The surface this binder covers is mostly helical, with a stretch of strand along one side, and it mixes hydrophobic side chains with acidic and basic ones. It belongs to a type II toxin-antitoxin system RelE/ParE family toxin from Algoriphagus, possibly one domain of the full protein.

Target sequence: MASEYDVTWTDFAEKQLDMIFDYYLLEAGHGIARKIVLNLIRKVEILKSFPETGQIEHLLPDEFRYLVEGNYKILYFIDSKSVVVIDVFDTRRNHTGIKRALE

The binder is a 118-residue nanobody, numbered sequentially rather than by an antibody scheme.

Starting binder: EVQLQASGGGLVQPGGSLRLSCAASGIKRKIYMMSWYRQAPGKQREVVATIFISLPAYYQDSVEGRFTISRDMAKNTVYLQMNSLKPEDTAVYFCNAVVINSGQREYWGQGTQVTVSS

Predicted starting complex, target first:
Amino acid sequence: MASEYDVTWTDFAEKQLDMIFDYYLLEAGHGIARKIVLNLIRKVEILKSFPETGQIEHLLPDEFRYLVEGNYKILYFIDSKSVVVIDVFDTRRNHTGIKRALE
Amino acid sequence: EVQLQASGGGLVQPGGSLRLSCAASGIKRKIYMMSWYRQAPGKQREVVATIFISLPAYYQDSVEGRFTISRDMAKNTVYLQMNSLKPEDTAVYFCNAVVINSGQREYWGQGTQVTVSS
């Protein structure tokens, strides 16, 4: 049996994708916004097989890690056979997901 | 074995209305967003409308005010209500779904023909 993790997204992380879509919709149009969001979604697919690929997020406990895609950090944690994406944010802006993970 | 089944196309006079449906089957993951695209003869496929989880629906400028996208979460079905149809709306309409999961990220339906002609 292959060692595959179940990758899920929190409601907050999904809303962050919506905000990114909306930003690029205004900035560059629907086609570019769609491509950027699909690239973020694609980036996390590696976690199904390689959940520890992301860097450890030093502000949080060891199970929290992140991936980088363009200017975005994708924050996630590992719990048993699950990977949970909790935030996607621009590295040049605030770190709301880190605060939520600590709560 | 995920399938999107689009239906509801047809021939209609200018000013008429049609309602397109797109039913998704075999999807075990959450659908993040759904869209309608259209492709007229000799033209590139273009987005018509997109429905999100939390944003207001997006509409291409040429259809805003005339078309309404909606969905039934229980049936995994998206609809496009098309009112005040114009000859320029003539196209094959395709539905698209973006799925958040480990694996395949998007799916396309078979097209349904909409023809607006007097």
């Amino acid at each position: 049996m292959a060692s595959e993790y179940d990758v899920t997204w929190t409601d907050f992380a999904e809303k962050q994708l919506d905000m990114i879509f909306d930003y690029y919709l205004l900035e560059a149009g629907h086609g570019i916004a769609r491509k950027i969001v699909l690239n973020l979604i694609r980036k996390v697919e590696i976690l199904k097989s390689f959940p520890e690929t992301g860097q450890i997020e030093h502000l949080l406990p060891d199970e929290f890690r992140y991936l980088v895609e363009g200017n975005y950090k994708i924050l996630y944690f590992i719990d048993s056979k699950s990977v949970v994406v909790i935030d996607v944010f621009d590295t040049r802006r605030n770190h709301t997901g880190i605060k939520r993970a600590l709560e | 074995e995920v399938q999107l089944q689009a239906s509801g196309g047809g021939l209609v006079q200018p000013g008429g209305s049609l309602r397109l449906s797109c039913a998704a089957s075999g999807i075990k993951r959450k659908i993040y967003m759904m869209s309608w695209y259209r492709q007229a003869p000799g033209k590139q496929r273009e987005v018509v409308a997109t429905i999100f989880i939390s944003l207001p629906a997006y509409y291409q400028d040429s259809v805003e005010g005339r078309f309404t996208i909606s969905r039934d979460m229980a049936k995994n079905t998206v609809y496009l209500q098309m009112n005040s149809l114009k000859p320029e709306d003539t196209a094959v309409y395709f539905c698209n779904a973006v799925v958040i999961n480990s694996g395949q990220r998007e799916y396309w339906g078979q097209g349904t023909q909409v023809t607006v002609s007097s």

All structures and binding outcomes here are computed, not measured. Each round mutates the binder and compares it with the parent sequence, the best design up to that point.

## Round 1: CDR2

Q: Suppose we drop Ser54Glu/Leu55His from the panel. Do we miss a better predicted binder?

A: No, predicted binding declines, and the parent stays. Ser54 hydrogen-bonds to the target's Asp18 and packs against Lys15, whereas Glu54 only grazes Lys15. His55 keeps leucine's packing and adds a hydrogen bond to the target's Asp22, but the binder's Met33 loses contact with Phe21. The losses may outweigh the new bond, though neither mutation can be blamed alone.

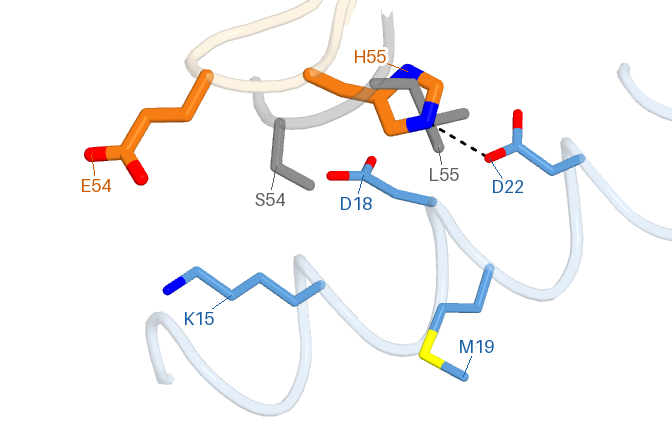
Ser54Glu/Leu55His near Lys15, Asp18 and Asp22, with old side chains gray, new ones orange and target residues blue. The close-ups each come from a single predicted structure, whose polar contacts are dashed; the discussion ignores those that don't recur across predictions.

## Round 2: CDR2 and CDR3

Q: Say we engineer in Tyr58Trp/Ile100Leu. Gain, loss or no real change in predicted binding?

A: A large predicted gain, and this becomes the parent. Trp58 rests on the target's Leu25 and His30, as tyrosine does. Leu100 keeps isoleucine's contacts with the target's Trp9 and Glu14 and also reaches Ile41. Fuller hydrophobic packing is a plausible reason, but this round cannot divide the credit.

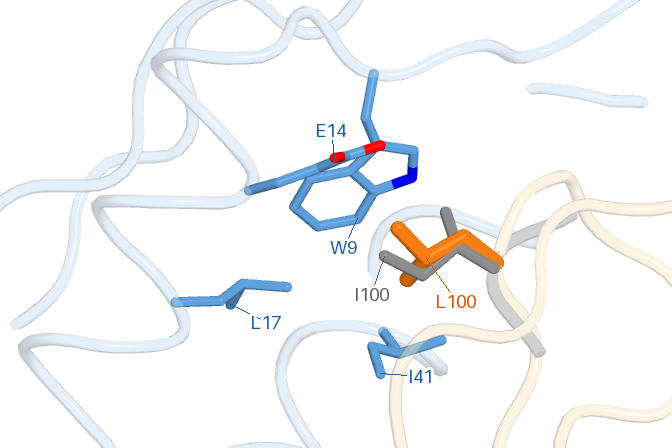
Ile100Leu among the target's Trp9, Glu14, Leu17 and Ile41.

## Round 3: CDR1 and CDR3

Q: Which way does predicted affinity move with Tyr32Trp/Asn96Leu?

A: Sharply downward in the model, so both are discarded. Tyr32 packs against the target's Leu17, Asp18 and Val37, and hydrogen-bonds to Asp18 and the backbone of Leu17 and Asp18. Tryptophan reaches Phe21 and Ile41 but gives up those backbone bonds. Leu96 cannot make asparagine's hydrogen bond to the target's Arg34, and the binder's Arg105 loses its salt bridge to Glu45. Extra hydrophobic contact apparently fails to repay the polar losses.

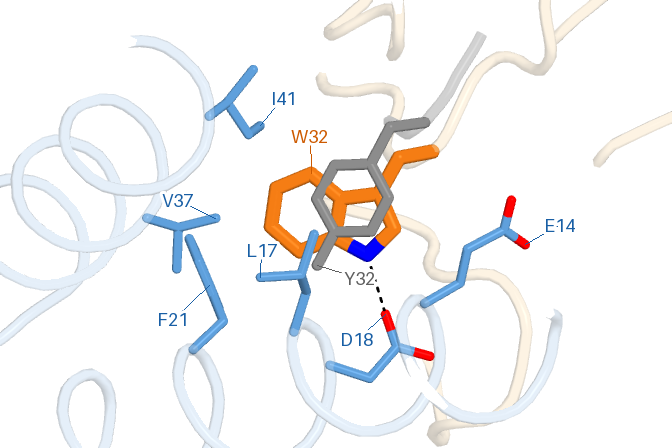
Tyr32Trp beside the target's Leu17, Asp18, Phe21, Val37 and Ile41.

## Round 4: CDR3

Q: Is the design expected to bind worse than its parent after Val98Ile?

A: No, it is predicted to bind about the same, and the parent stays. Both side chains pack against the target's Leu38, so the added carbon finds no new partner. A salt bridge appears between the binder's Arg29 and the target's Asp6, without evident benefit.

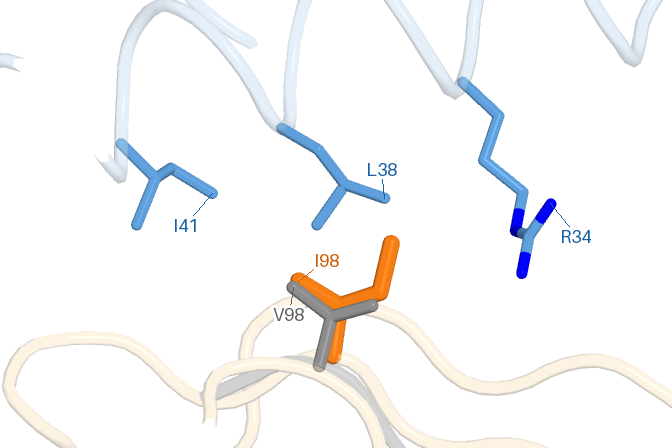
Val98Ile near the target's Arg34, Leu38 and Ile41.

## Round 5: CDR1 and CDR2

Q: Is Tyr32Gly/Phe52Pro tolerated without loss of predicted affinity?

A: No, the predicted loss is large, and the pair is discarded. The variant has no reliable placement on the target, so its contacts cannot be read. Two aromatic rings disappear together: Tyr32 with its hydrogen bonds, and Phe52, which packs against the target's Phe21. Proline could also distort CDR2.

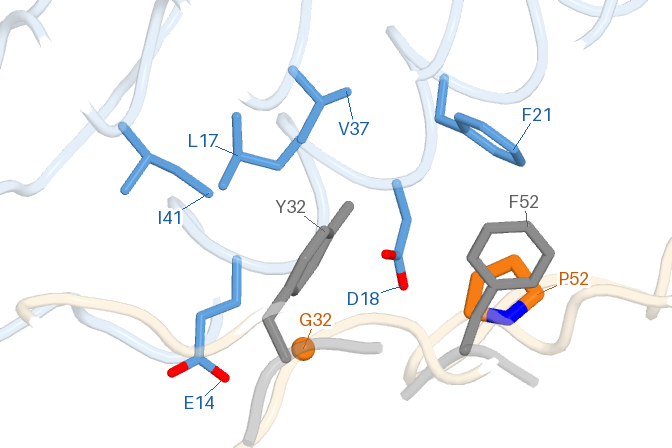
Tyr32Gly/Phe52Pro with the target's Leu17, Asp18, Phe21 and Val37.

## Round 6: CDR2 and CDR3

Q: If we leave out Ser54Asp/Arg105Pro, do we miss a better predicted binder?

A: Yes, it is predicted to bind better, and both mutations carry forward. Asp54 trades serine's hydrogen bonds to the target's Asp18 for a salt bridge with Lys15, although it now sits near Asp18's like charge. Pro105 keeps arginine's packing on the target's Ile41 and Arg42. It loses the salt bridge to Glu45 but removes a positive charge beside Arg42, and the backbone of the binder's Asn101 now bonds to Glu45. Either mutation could supply the gain.

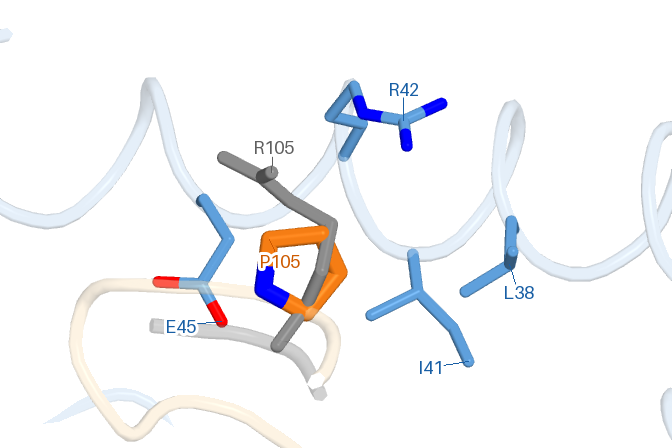
Arg105Pro beside the target's Leu38, Ile41, Arg42 and Glu45.

## Round 7: CDR1

Q: Say we introduce Tyr32Lys. Does the model give a gain, a loss or no real change?

A: A predicted loss, so tyrosine stays. Lysine forms a salt bridge with the target's Asp18 and a hydrogen bond to Glu14's backbone. It gives up the packing on Leu17 and Val37 and the backbone bonds to Leu17 and Asp18. This single mutation suggests that a complementary charge cannot replace a ring that both packs and hydrogen-bonds.

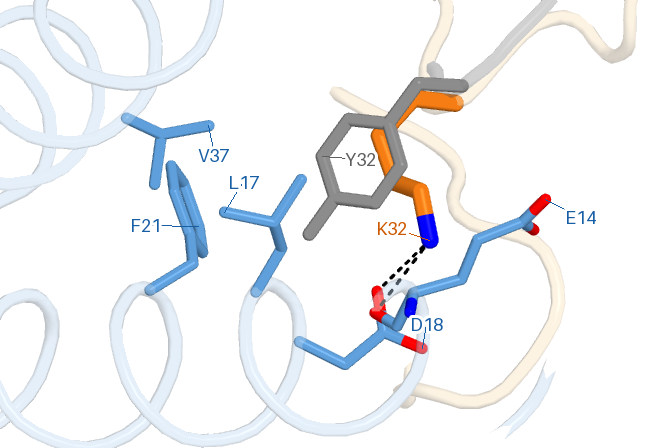
Tyr32Lys near the target's Glu14, Leu17, Asp18 and Val37.

## Round 8: CDR2 and CDR3

Q: Where does predicted affinity go with Asp54Gly/Val99Lys?

A: Predicted affinity goes down, and the parent stays. Gly54 cannot form aspartate's salt bridge to the target's Lys15, while position 99 hardly meets the target as either valine or lysine. The binder's Tyr32 and Asn101 also lose bonds to the target's backbone. A new salt bridge from the binder's Glu106 to Arg42 apparently does not compensate.

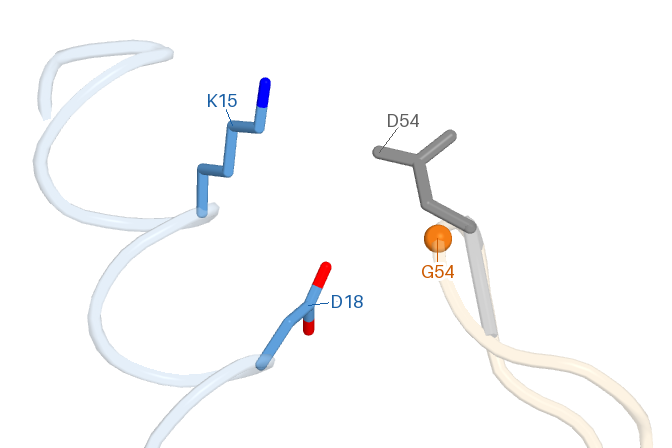
Asp54Gly beside the target's Lys15 and Asp18.

## Round 9: CDR3

Q: Does Val98Ile/Ser102Gly make a worse predicted binder than the parent?

A: No, predicted binding is about the same, and neither is adopted. Ile98 again packs against the target's Leu38. Gly102 loses the backbone hydrogen bond that Ser102 makes to the target's Glu45, which suggests that this bond is dispensable.

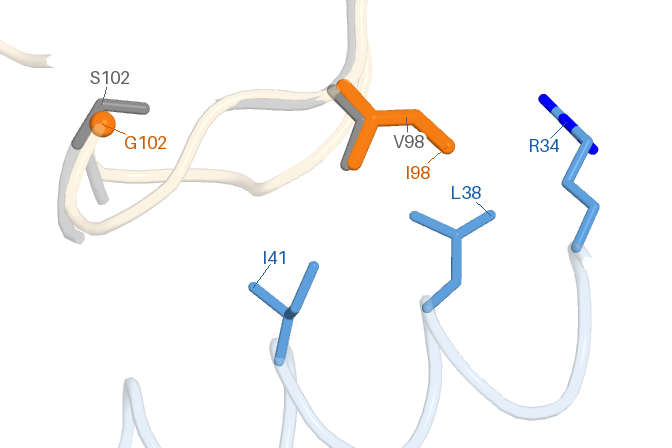
The Val98Ile/Ser102Gly variant near the target's Arg34, Leu38 and Ile41.

## Round 10: CDR1 and CDR2

Q: Can the binder take Tyr32Ser/Asp54Pro and keep its predicted affinity?

A: No, predicted affinity falls steeply, and the parent stays. The model finds no dependable binding arrangement. Serine retains a hydroxyl but is probably too short to span tyrosine's site at the target's Leu17, Asp18 and Val37. Proline removes the charge that pairs with Lys15 and constrains the loop, so the cause may be shared.

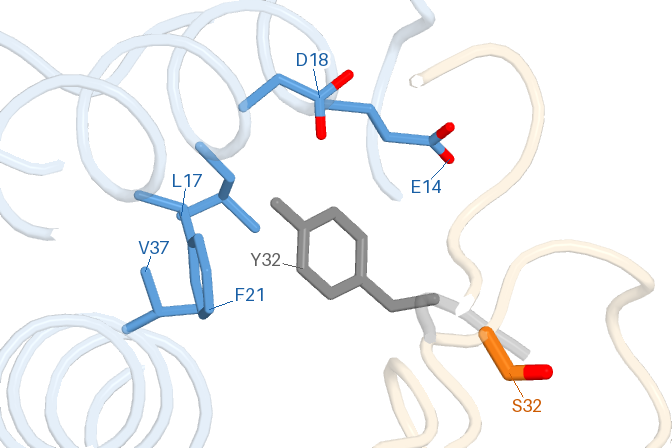
Tyr32Ser, laid onto the parent's pose, near the target's Leu17, Asp18 and Val37.

## Round 11: CDR3

Q: Would dropping Leu100Tyr cost us a better predicted binder?

A: No, it is predicted to bind about the same, so leucine stays. Tyrosine keeps the contacts with the target's Trp9 and Glu14 and exchanges Ile41 for Leu17. The site seems to accept either bulky side chain, with one hydrophobic partner standing in for another.

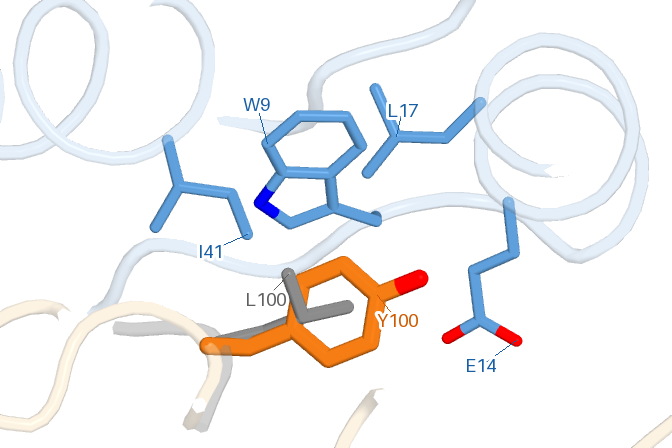
Leu100Tyr among the target's Trp9, Glu14, Leu17 and Ile41.

## Round 12: CDR3

Q: Say we build in Asn101Gly. Is the prediction a gain, a loss or no real change?

A: A predicted gain, and this is the new parent. Asn101 packs against the target's Val7 and hydrogen-bonds to Val7's backbone and to Trp9. Glycine gives all that up, keeps the backbone bond to Glu45 and adds one to Lys48. Its small size and backbone freedom may let the loop settle more comfortably against the helix.

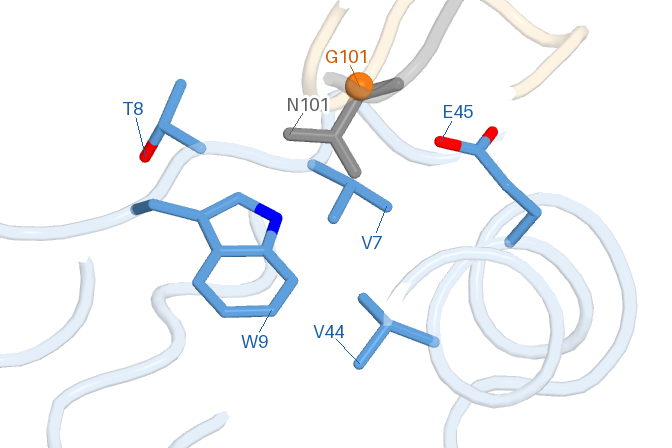
Asn101Gly near the target's Val7, Trp9 and Glu45.

## Round 13: CDR3

Q: In which direction does Gly103Tyr shift predicted affinity?

A: Predicted affinity stays put, and so does the parent. Tyrosine packs against the target's Glu4 and Lys48 and hydrogen-bonds to Glu4. However, the binder's backbone bonds to Glu45 from positions 101 and 103 disappear, so gains and losses may cancel.

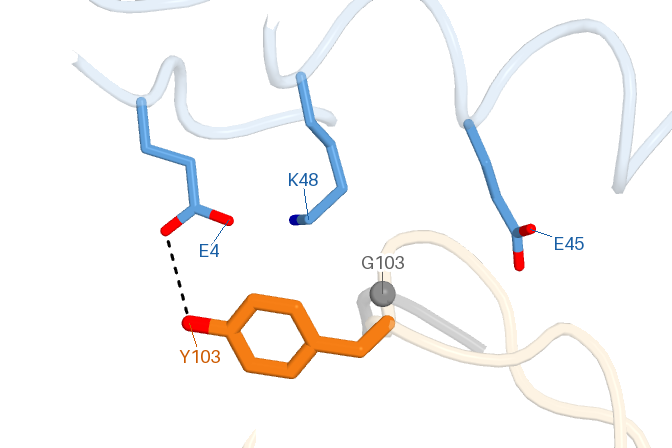
Gly103Tyr beside the target's Glu4, Glu45 and Lys48.

## Round 14: CDR3

Q: Is predicted binding worse after Asn96Glu than in the parent?

A: No, it is predicted to be much the same, and asparagine stays. In this parent Asn96 only brushes the target's Arg34, whereas glutamate forms a salt bridge with it. The binder's Tyr37 loses its packing on Arg34, and Glu106 already pairs with that arginine, so another acid may add little.

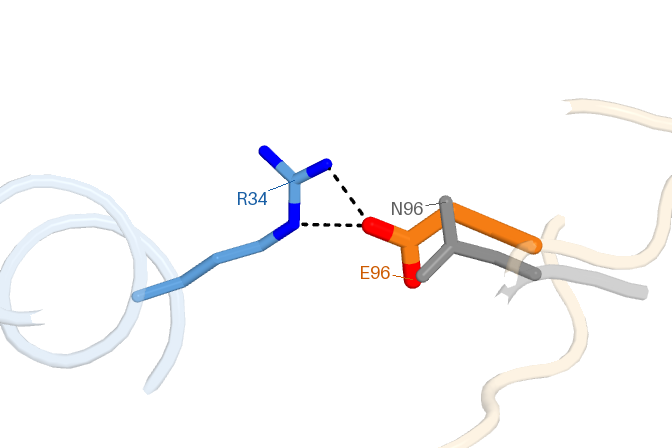
Asn96Glu beside the target's Arg34.

## Round 15: CDR2

Q: Is the reversion Trp58Tyr tolerated without loss of predicted affinity?

A: Yes, predicted affinity is essentially unchanged, and the parent keeps tryptophan. Either ring covers the target's Leu25 and His30. This points to Ile100Leu as the likelier source of round 2's gain, although the surrounding sequence has since changed.

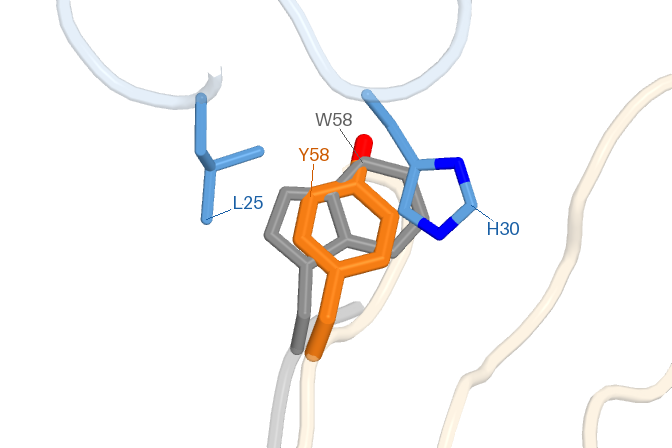
Trp58Tyr against the target's Leu25 and His30.

## Round 16: CDR3

Q: If Gly101Thr/Ser102Ala comes off the panel, do we miss a better predicted binder?

A: No, predicted binding weakens, so the pair is discarded. Thr101 makes no lasting contact, losing glycine's backbone bonds to the target's Glu45 and Lys48. Ala102 packs against the target's Val7, where serine only skims Glu45. The result fits a preference for glycine at 101, though the pair does not isolate it.

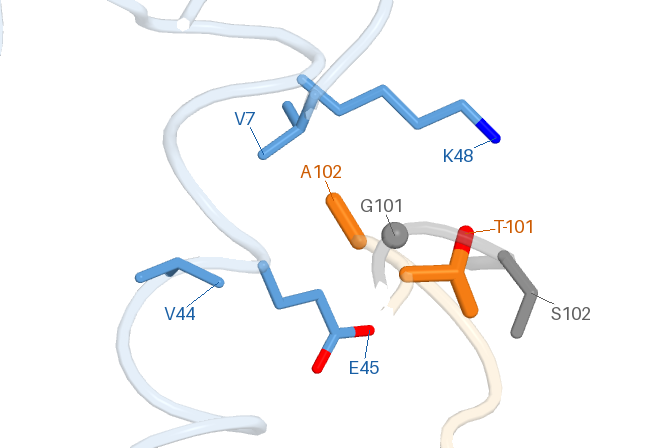
Gly101Thr/Ser102Ala near the target's Val7, Glu45 and Lys48.

## Round 17: CDR3

Q: Say we put in Gly103Asp. What happens to predicted binding: gain, loss or no real change?

A: No real change is predicted, and glycine stays. Aspartate gains a salt bridge with the target's Lys48 but loses the backbone bond to Glu45 and approaches the like-charged Glu4. The binder's Pro105 also slips off Ile41. With both charges nearby, attraction and repulsion may offset each other.

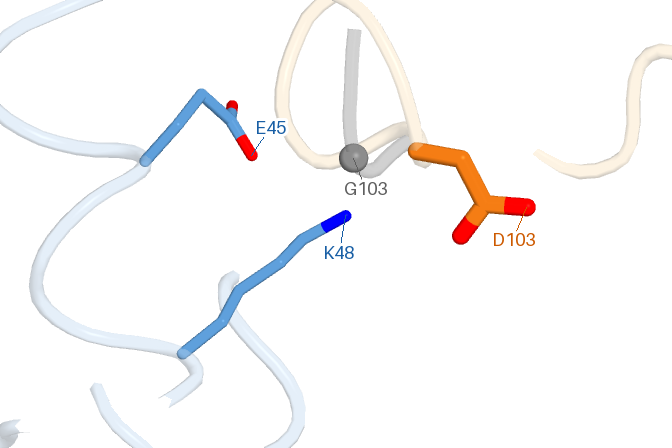
Gly103Asp beside the target's Glu45 and Lys48.

## Round 18: CDR3

Q: Which way does Leu100Asn move predicted affinity?

A: Downward in the model, so leucine stays. Asparagine hydrogen-bonds to the target's Trp9 but loses the packing on Trp9, Glu14 and Ile41. The binder's Tyr32 also exchanges its bonds to Leu17 and Asp18 for contacts with Glu14 and Ile41. A bulky residue at 100 may therefore both cover this patch and help position Tyr32.

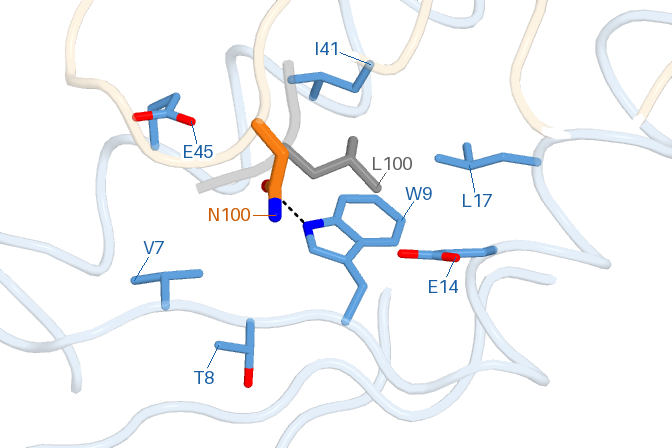
Leu100Asn among the target's Trp9, Glu14, Leu17 and Ile41.

## What this target wants

The best design is the one from round 12, carrying Ser54Asp/Tyr58Trp/Ile100Leu/Asn101Gly/Arg105Pro. It has a confidently modelled interface and is predicted to bind far better than the starting nanobody.

Final binder: EVQLQASGGGLVQPGGSLRLSCAASGIKRKIYMMSWYRQAPGKQREVVATIFIDLPAWYQDSVEGRFTISRDMAKNTVYLQMNSLKPEDTAVYFCNAVVLGSGQPEYWGQGTQVTVSS

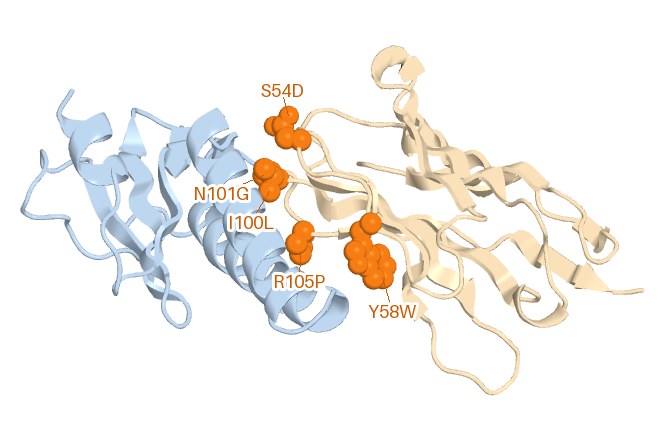
The final complex, with the target pale blue, the binder pale orange and side chains that differ from the start as orange spheres.

The predictions favor tyrosine at binder position 32, packing against the target's Leu17 and hydrogen-bonding to Asp18 and the nearby backbone. Every variant that replaces it fares worse, though only lysine is tried alone. They also favor leucine or tyrosine at 100, over the target's Trp9, and glycine at 101, beside Glu45 and Lys48.

Asp54 and Pro105 are favored as a pair, with their separate contributions unresolved; Asp54's salt bridge to the target's Lys15 is absent from the final model. Position 58 accepts tyrosine or tryptophan over the target's Leu25 and His30, and 98 accepts valine or isoleucine against Leu38. The binder's Met33 and Phe52 pack on Phe21, while Arg29, Lys30 and Glu106 pair with Asp6, Glu14 and Arg34, although none of these is tested alone.

The predictions argue against a small polar residue at 100 and against trading Tyr32's ring for a charge. New salt bridges from 96 or 103 bring no predicted gain, so the favored design preserves hydrophobic packing and hydrogen bonds to the target's backbone ahead of adding charges.